Substitutions in a nanobody against the prophage protein DUF1660

Target, the prophage protein DUF1660 from Leeuwenhoekiella aequorea (possibly a single domain of it): MNATPSAMSFIKSLKCRVFGHKYQVSKSYKTEQQEYQCLHCQREFTTDDNGEIQPLTPKLKRINEVMEKFYIIKQERQAA

Starting binder, a 122-residue nanobody: QVQLQESGGGLVQAGGSLRLSCAVSGSIFRISALGWYRQAPGKQREFVASILSGGLINYRDSVKGRFTISRDNAKNTVYLQMNSLKPEDTAVYYCNARVPGLFDDDDEDRYWGQGTQVTVSS

Structure prediction before any mutation:
């Protein structure tokens, strides 16, 4: 859906353009990978392999989820 | 719009400590993240540490436990305390500020300082 953002969404986006993003952790994985959300505009972020923050894309979100699944499987095998 | 001035670099023996400073001026209220990057000769510039707006901190894995990023808002200064230094930490260290673009949320402006040399001898 390519609809124009609502007036409230536009105002939140403008706030970030003027005052910058303000980050809060939105999800923590058992791999210790984290995701973040801007409190003003609701855009999502994650960290790359080096620890640097970057926008969260659907591809990156899938990678974070898959890496956690493998981590859990590995931990279960080591405990067994 | 944002100016950054690093200081505190120098020559130090392995195992030693150094504290880098970065004075920040200009449109400080727009900054989403402040951080440190480094570049050794013949290598790409690499992320070291950041402090995000809201206070969240990220480190490169190879420096966790040895380096500490901090910020003094009253002085508009960000610091990198570097302990247990190793020869592989030798690089030019750059302060960086990340600011969302004024016209497009997907755009981002990055501002850099001039760099300060850190040399760790064995």
């Amino acid at each position: 859906m390519n609809a124009t953002p609502s007036a409230m969404s536009f105002i939140k986006s403008l706030k970030c353009r003027v005052f910058g993003h303000k980050y809060q952790v939105s999800k923590s994985y058992k791999t210790e990978q984290q995701e973040y959300q801007c409190l003003h505009c609701q855009r999502e972020f994650t960290t790359d392999d080096n620890g640097e923050i970057q926008p969260l894309t659907p591809k990156l979100k899938r990678i974070n989820e898959v890496m956690e699944k493998f981590y859990i499987i590995k931990q279960e095998r080591q405990a067994a | 719009q944002v100016q950054l001035q690093e200081s505190g670099g120098g020559l130090v023996q392995a195992g030693g400590s150094l504290r880098l400073s970065c004075a920040v001026s200009g449109s400080i209220f727009r900054i989403s993240a402040l951080g440190w990057y480094r570049q050794a000769p013949g290598k790409q510039r690499e992320f070291v540490a950041s402090i995000l707006s809201g206070g969240l901190i990220n480190y490169r894995d190879s420096v966790k436990g040895r380096f500490t990023i901090s910020r003094d808002n009253a002085k508009n200064t960000v610091y990198l305390q570097m302990n247990s230094l190793k020869p592989e930490d030798t690089a030019v260290y750059y302060c960086n500020a990340r600011v969302p673009g004024l016209f497009d949320d997907d755009d981002e402006d990055r501002y850099w300082g001039q760099g300060t040399q850190v040399t760790v001898s064995s």

The site runs from a target helix (S13, R17, V18, F19) through a loop (G20, H21, K22) onto strands bearing Y23, Y36, R43, E52 and I53. CDR1 meets the helix and loop, CDR2 lies along the strands, and CDR3 pairs with target R17, R43 and E52, while the framework also reaches target E52. Numbering is sequential along each chain, not an antibody scheme, and residues belong to the binder unless marked as the target's. Every structure and outcome here is a computational prediction, and none comes from an assay.

The first variant is S53→V in CDR2, where serine hydrogen-bonds to the backbone of target H21 and pairs, backbone to backbone, with target Y23. Predicted affinity falls, and the starting design remains the running best. Valine keeps the pairing and rests against target K22, but it has no hydroxyl for the H21 bond, which is the likely cost.

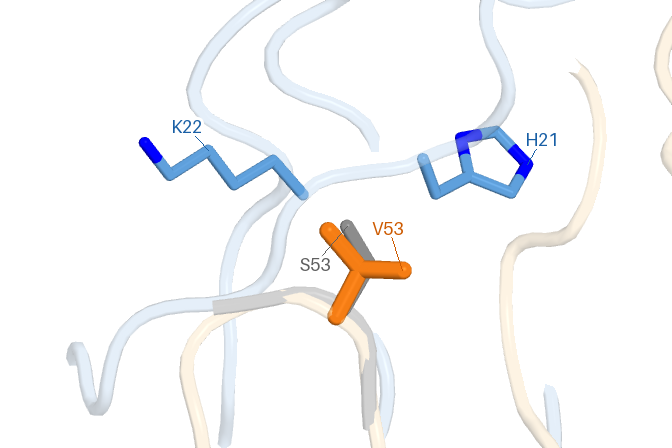
S53→V beside target H21 and K22, with the old side chain in gray, the new one in orange and target residues in blue. Throughout, dashed lines are the polar contacts of just the one model drawn; the text follows the consensus of the predictions, so the two can differ.

S53→D replaces the same hydroxyl with a carboxylate. The predicted effect is negative. Aspartate also lies against target K22 and keeps the backbone pairing, and framework F47 picks up target N50, but the H21 bond is again missing. Polarity alone seems insufficient: the position probably needs a hydrogen-bond donor, which charged aspartate is not.

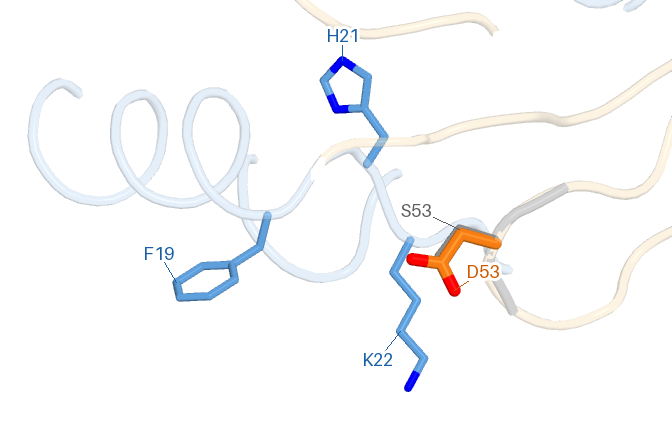
S53→D with target F19, H21 and K22.

P100→L changes a CDR3 proline that sits against target G20 and H21. The modelled interaction gets weaker. Leucine contacts target C16, R17 and H21, and the L102 backbone bonds to target R17, while S32 loses its packing with target Y23. Proline's compact, rigid ring may fit the target loop with less disturbance to its neighbours.

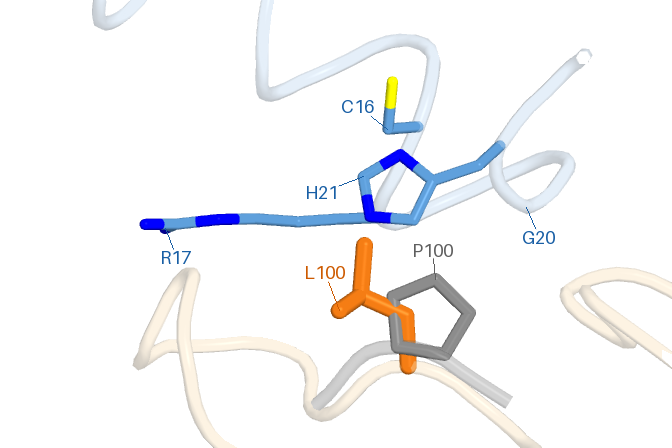
P100→L with target C16, R17, G20 and H21.

G101→S + R110→K alters two CDR3 residues, a glycine that only grazes target R17 and an arginine that forms a salt bridge with target E52. The modelled interface deteriorates sharply, and the nanobody can no longer be placed reliably. Lysine keeps the charge but lacks arginine's broad hydrogen-bonding head, and serine restricts the backbone more than glycine. This variant cannot tell those effects apart.

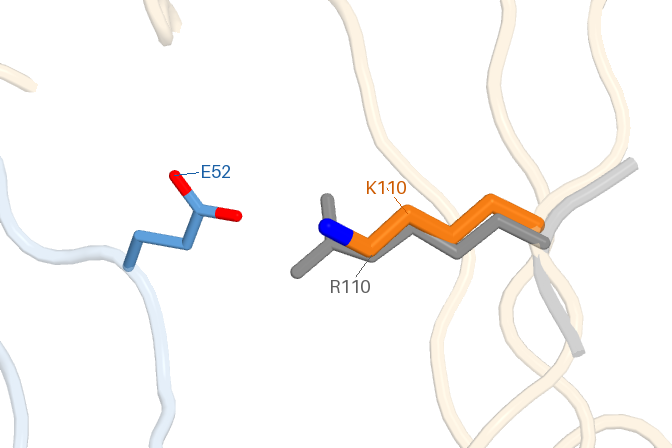
R110→K with target E52.

In CDR1, S32→L replaces a serine that bonds to the backbone of target H21 and nestles against that histidine and target Y23. Predicted affinity falls steeply, leaving no trustworthy binding arrangement to inspect. A plausible reading is that leucine puts hydrocarbon where the target backbone needs a polar partner.

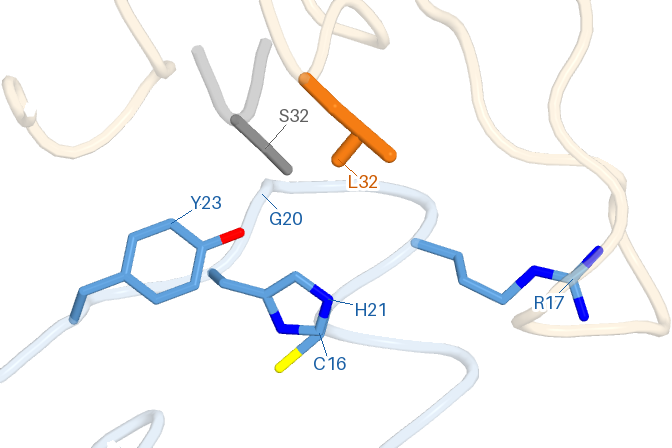
S32→L with target C16, R17, G20, H21 and Y23.

P100→T puts a small polar residue in place of the proline beside target G20 and H21. The modelled interaction weakens. Threonine touches target C16 instead, and the F103 backbone bonds to target R17, but that arginine loses its backbone bond with R30 and its salt bridge with D105. Since leucine also fared worse, proline's hold on the shape of CDR3 may be what matters.

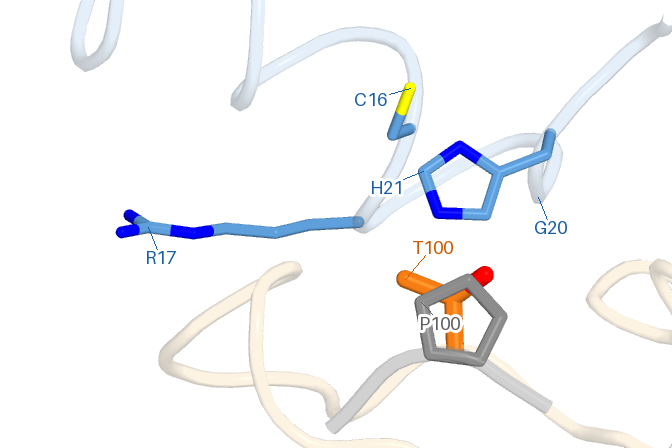
P100→T with target C16, R17, G20 and H21.

S32→T adds a methyl group to the serine that bonds to target H21. The predicted effect is negative. Threonine retains that bond and forms one with target Y23, yet the original packing at this position is gone and P100 loses target H21. Branching so near the backbone probably fits poorly here, even with the hydroxyl intact.

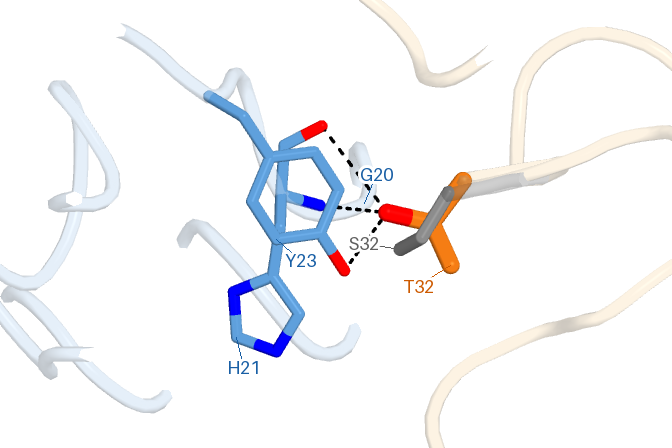
S32→T with target G20, H21 and Y23.

L52→R + F103→G changes a CDR2 leucine lying against target Y23 and I53, and a CDR3 phenylalanine that merely brushes target R17. The modelled interaction gets much weaker, with no dependable placement of the binder. Burying a charge on a hydrophobic patch could be responsible, although glycine might also loosen CDR3.

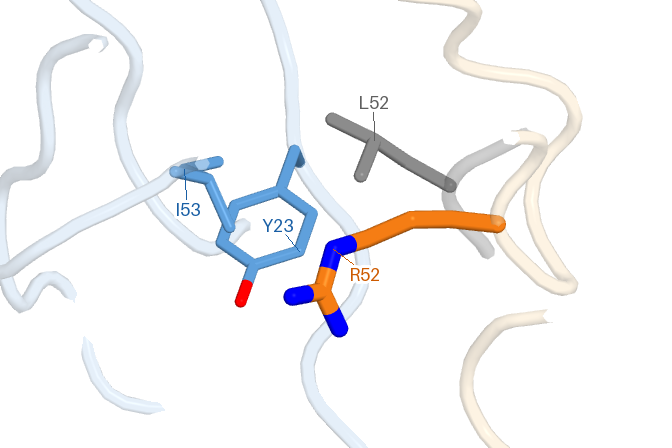
L52→R with target Y23 and I53.

S32→A removes only the hydroxyl that reaches the backbone of target H21. Predicted affinity drops a long way, and the complex is too uncertain for its contacts to be read. Alanine is too small to crowd anything, so the missing hydrogen bond is the likeliest cause.

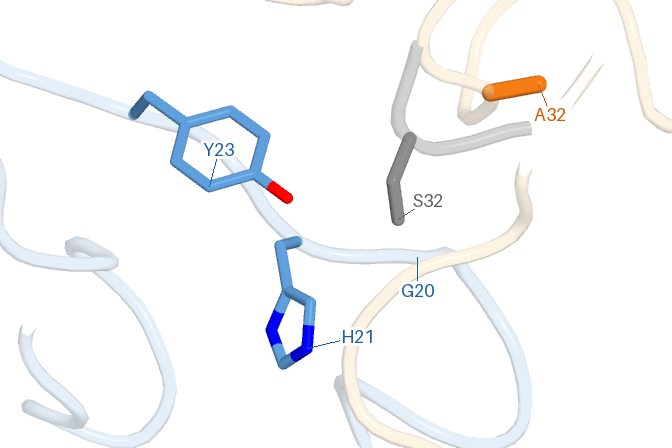
S32→A, laid onto the earlier design's pose, with target G20, H21 and Y23.

L56→I rearranges a CDR2 side chain that lies across target Y23, Q24, V25 and Y36. Predicted affinity rises, and this variant becomes the running best. Isoleucine touches the same residues, so the contacts do not explain the gain. Its branched shape may suit the extended backbone of this part of CDR2.

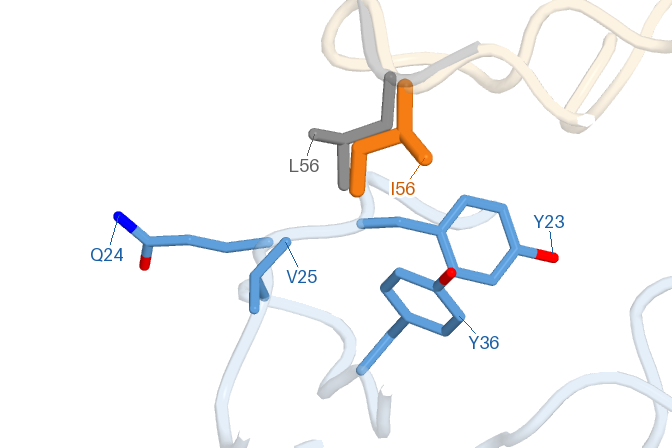
L56→I with target Y23, Q24, V25 and Y36.

R30→I + I56→M replaces the CDR1 arginine bonded to the backbone of target R17, along with the new isoleucine on the target strands. Predicted affinity is essentially unchanged, and neither substitution is kept. The binder shifts: I30 has no stable contact, M56 retains only target Y23 and Y36, and S32 lets go of target H21 and Y23. Meanwhile I31 meets target F19, and V99 and the P100 backbone engage target R17, perhaps offsetting the losses.

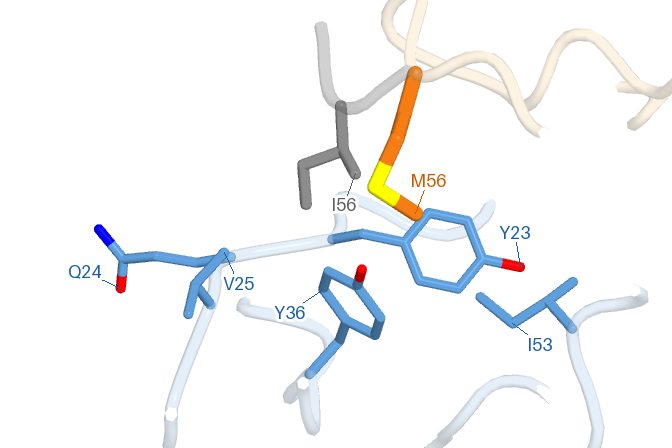
I56→M with target Y23, Q24, V25, Y36 and I53.

S32→N offers an amide in place of the hydroxyl bonded to target H21. The modelled interface improves, and N32 joins I56 in the running best. Asparagine preserves the bond and the packing with target H21 and Y23. Nearby, R30 gains a bond to the backbone of target V18 and contact with target F19, and S53 settles against target Y23. The longer polar side chain may satisfy the target loop while seating its neighbours better.

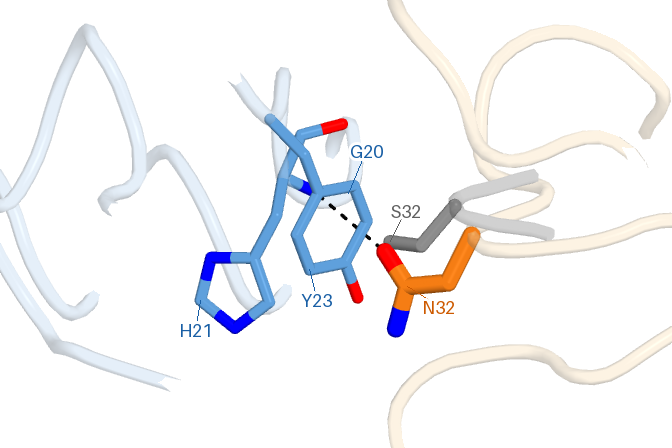
S32→N with target G20, H21 and Y23.

N58→L + G101→S changes an asparagine in CDR2 that hydrogen-bonds to target Y36, and the glycine at the edge of target R17. The predicted effect is positive, and both are carried forward. Leucine trades the hydrogen bond for packing against target T47 and I53. S101 still hardly contacts the target, but the L102 backbone now bonds to target R17. Either added hydrophobic burial or a better-set CDR3 could account for the gain. With S101 tolerated here, R110→K becomes the likelier cause of the earlier G101→S + R110→K result.

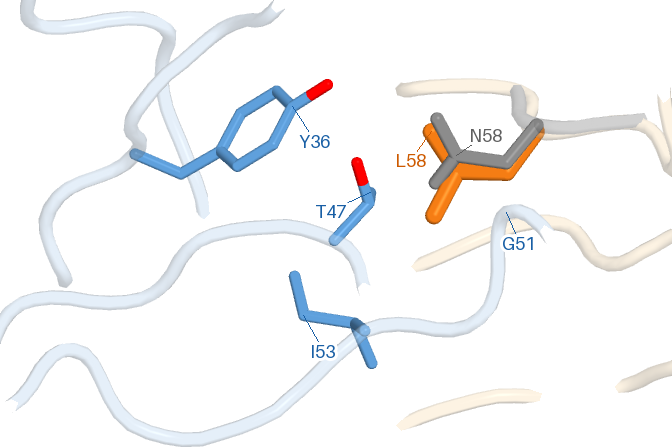
N58→L with target Y36, T47, G51 and I53.

G54→F adds a large ring at a CDR2 glycine that only skims target K22 and Y23. The modelled interaction gets weaker. Phenylalanine leans on target K22, but S53 loses its backbone pairing with target Y23, and N32 its packing with target H21. The turn may depend on glycine's small size or backbone freedom.

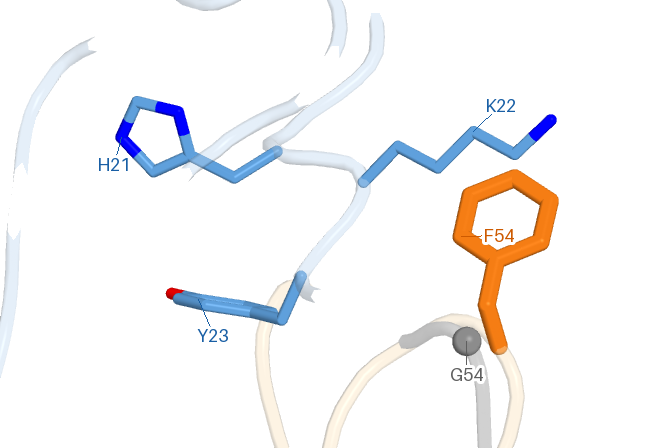
G54→F with target H21, K22 and Y23.

N32→L swaps the amide that bonds to target H21 for a hydrocarbon of similar size. The predicted effect is strongly negative. Leucine lies against target G20 and H21 with no hydrogen bond, and P100 loses target G20. As with alanine and the earlier leucine, the position appears to need a polar group, for which packing cannot substitute.

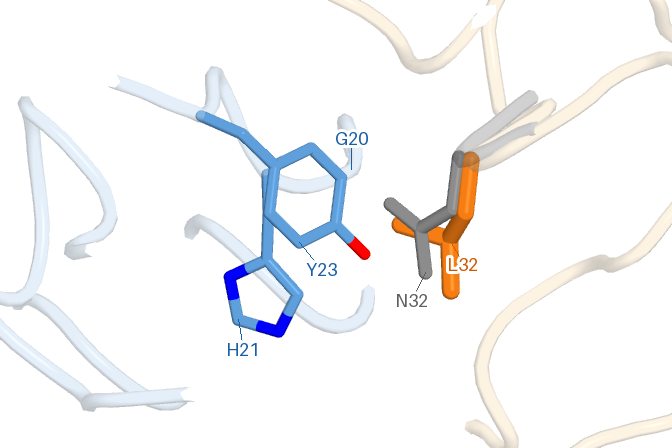
N32→L with target G20, H21 and Y23.

L52→F enlarges the residue resting on target Y23 and I53 while keeping it hydrophobic. The modelled interface deteriorates markedly. Phenylalanine reaches the same partners, but N32 loses its packing with target H21 and Y23, and I56 loses target Q24. The ring probably props the surfaces apart, so shape seems to count here as well as hydrophobicity.

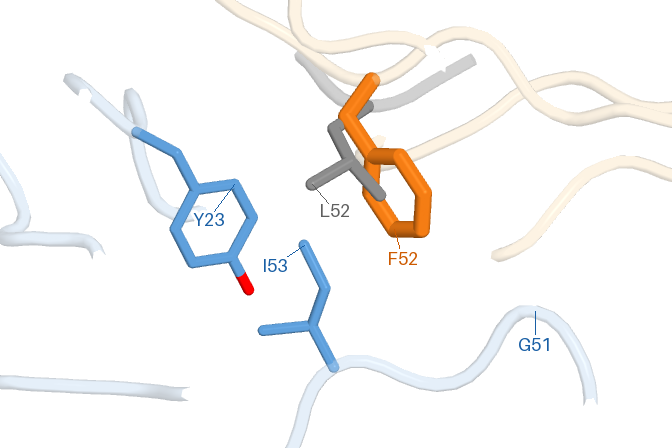
L52→F with target Y23, G51 and I53.

N32→S restores the original residue at the position that touches target H21 and Y23. Predicted affinity falls, so N32 stays. Serine makes the same direct contacts, but R30 loses its bond to the backbone of target V18 and P100 loses contact with target R17. This supports the idea that asparagine helps through its neighbours.

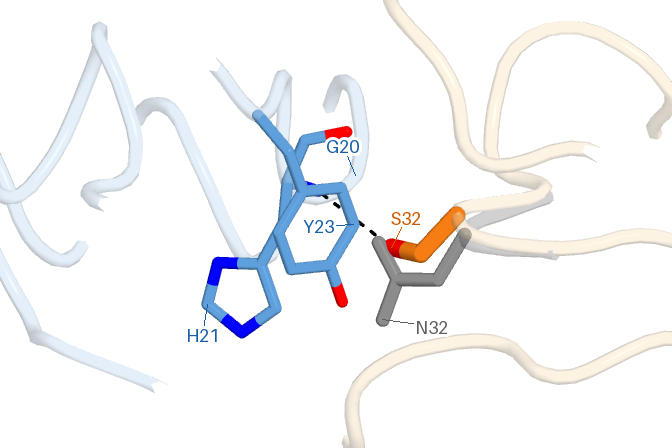
N32→S with target G20, H21 and Y23.

F29→Y adds a hydroxyl to the CDR1 ring that rests on target F19. The predicted effect is about neutral, and F29 is retained. Tyrosine keeps the aromatic contact, and its hydroxyl apparently finds no partner on the target.

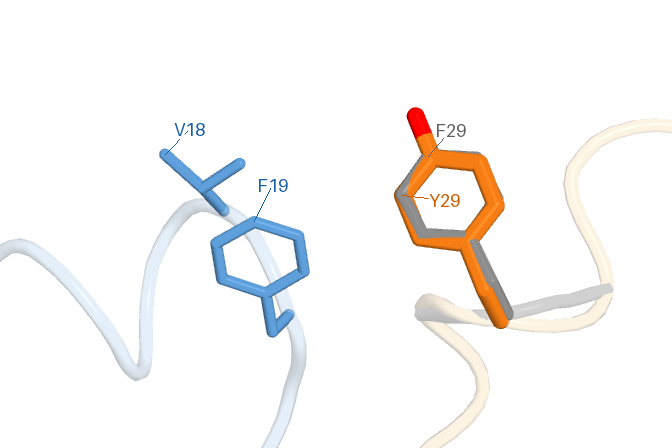
F29→Y with target V18 and F19.

I56→G + L102→K removes the side chain covering target Y23, Q24 and Y36, and charges a CDR3 position that packs against target R17 and V18 and bonds to R17 through its backbone. The modelled interaction weakens, and the running best stands. G56 makes no lasting contact, K102 scarcely reaches target R17, and S53 loses its pairing with target Y23, although L52 gains target Y36. Lost packing and repulsion between lysine and arginine are both plausible, and cannot be separated.

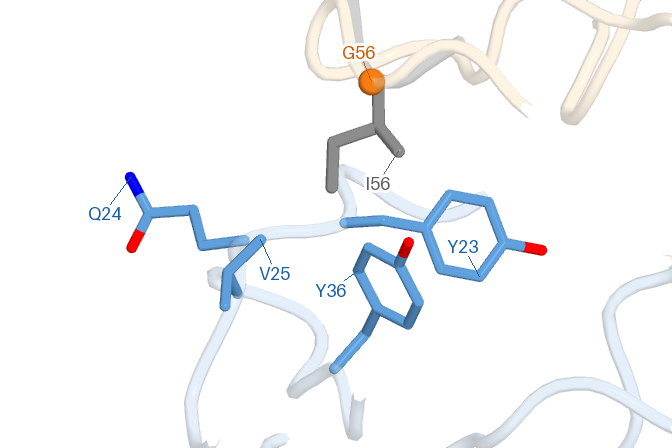
I56→G with target Y23, Q24, V25 and Y36.

The best design overall carries S32→N + L56→I + N58→L + G101→S. Its interface is modelled with confidence, and its predicted affinity is far above that of the starting nanobody.

Final sequence: QVQLQESGGGLVQAGGSLRLSCAVSGSIFRINALGWYRQAPGKQREFVASILSGGIILYRDSVKGRFTISRDNAKNTVYLQMNSLKPEDTAVYYCNARVPSLFDDDDEDRYWGQGTQVTVSS

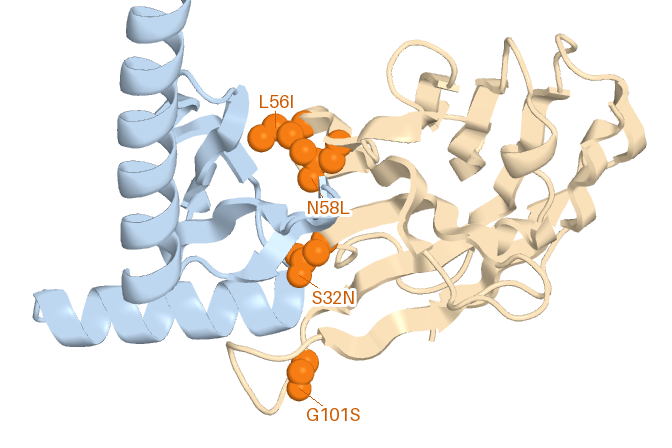
The final complex, with the target in pale blue, the binder in pale orange and the side chains that differ from the start as orange spheres.

For this target, the predictions favor polar partners for the backbone of target H21: asparagine at binder position 32, with serine second, and serine at 53. Beside them they favor aliphatic side chains on the strand surface formed by target Y23, Y36, T47 and I53, namely L52, I56 and L58, though L58 was only tried together with S101. Proline at 100 and glycine at 54 are preferred, probably for loop shape, while phenylalanine and tyrosine serve about equally at 29.

The favored design also keeps L102 against the target helix and retains its charge pairs: R98 and R110 with target E52, D105 with target R17, and D106 with target R43. None of these residues was varied alone, nor were framework Y37 and F47, which also meet target E52. The predictions argue against nonpolar residues or threonine at 32, valine or aspartate at 53, bulky rings at 52 or 54, and leucine or threonine at 100. Less certainly, since the evidence comes from paired substitutions, they disfavor a positive charge at 52 or 102, glycine at 56 or 103, and lysine at 110.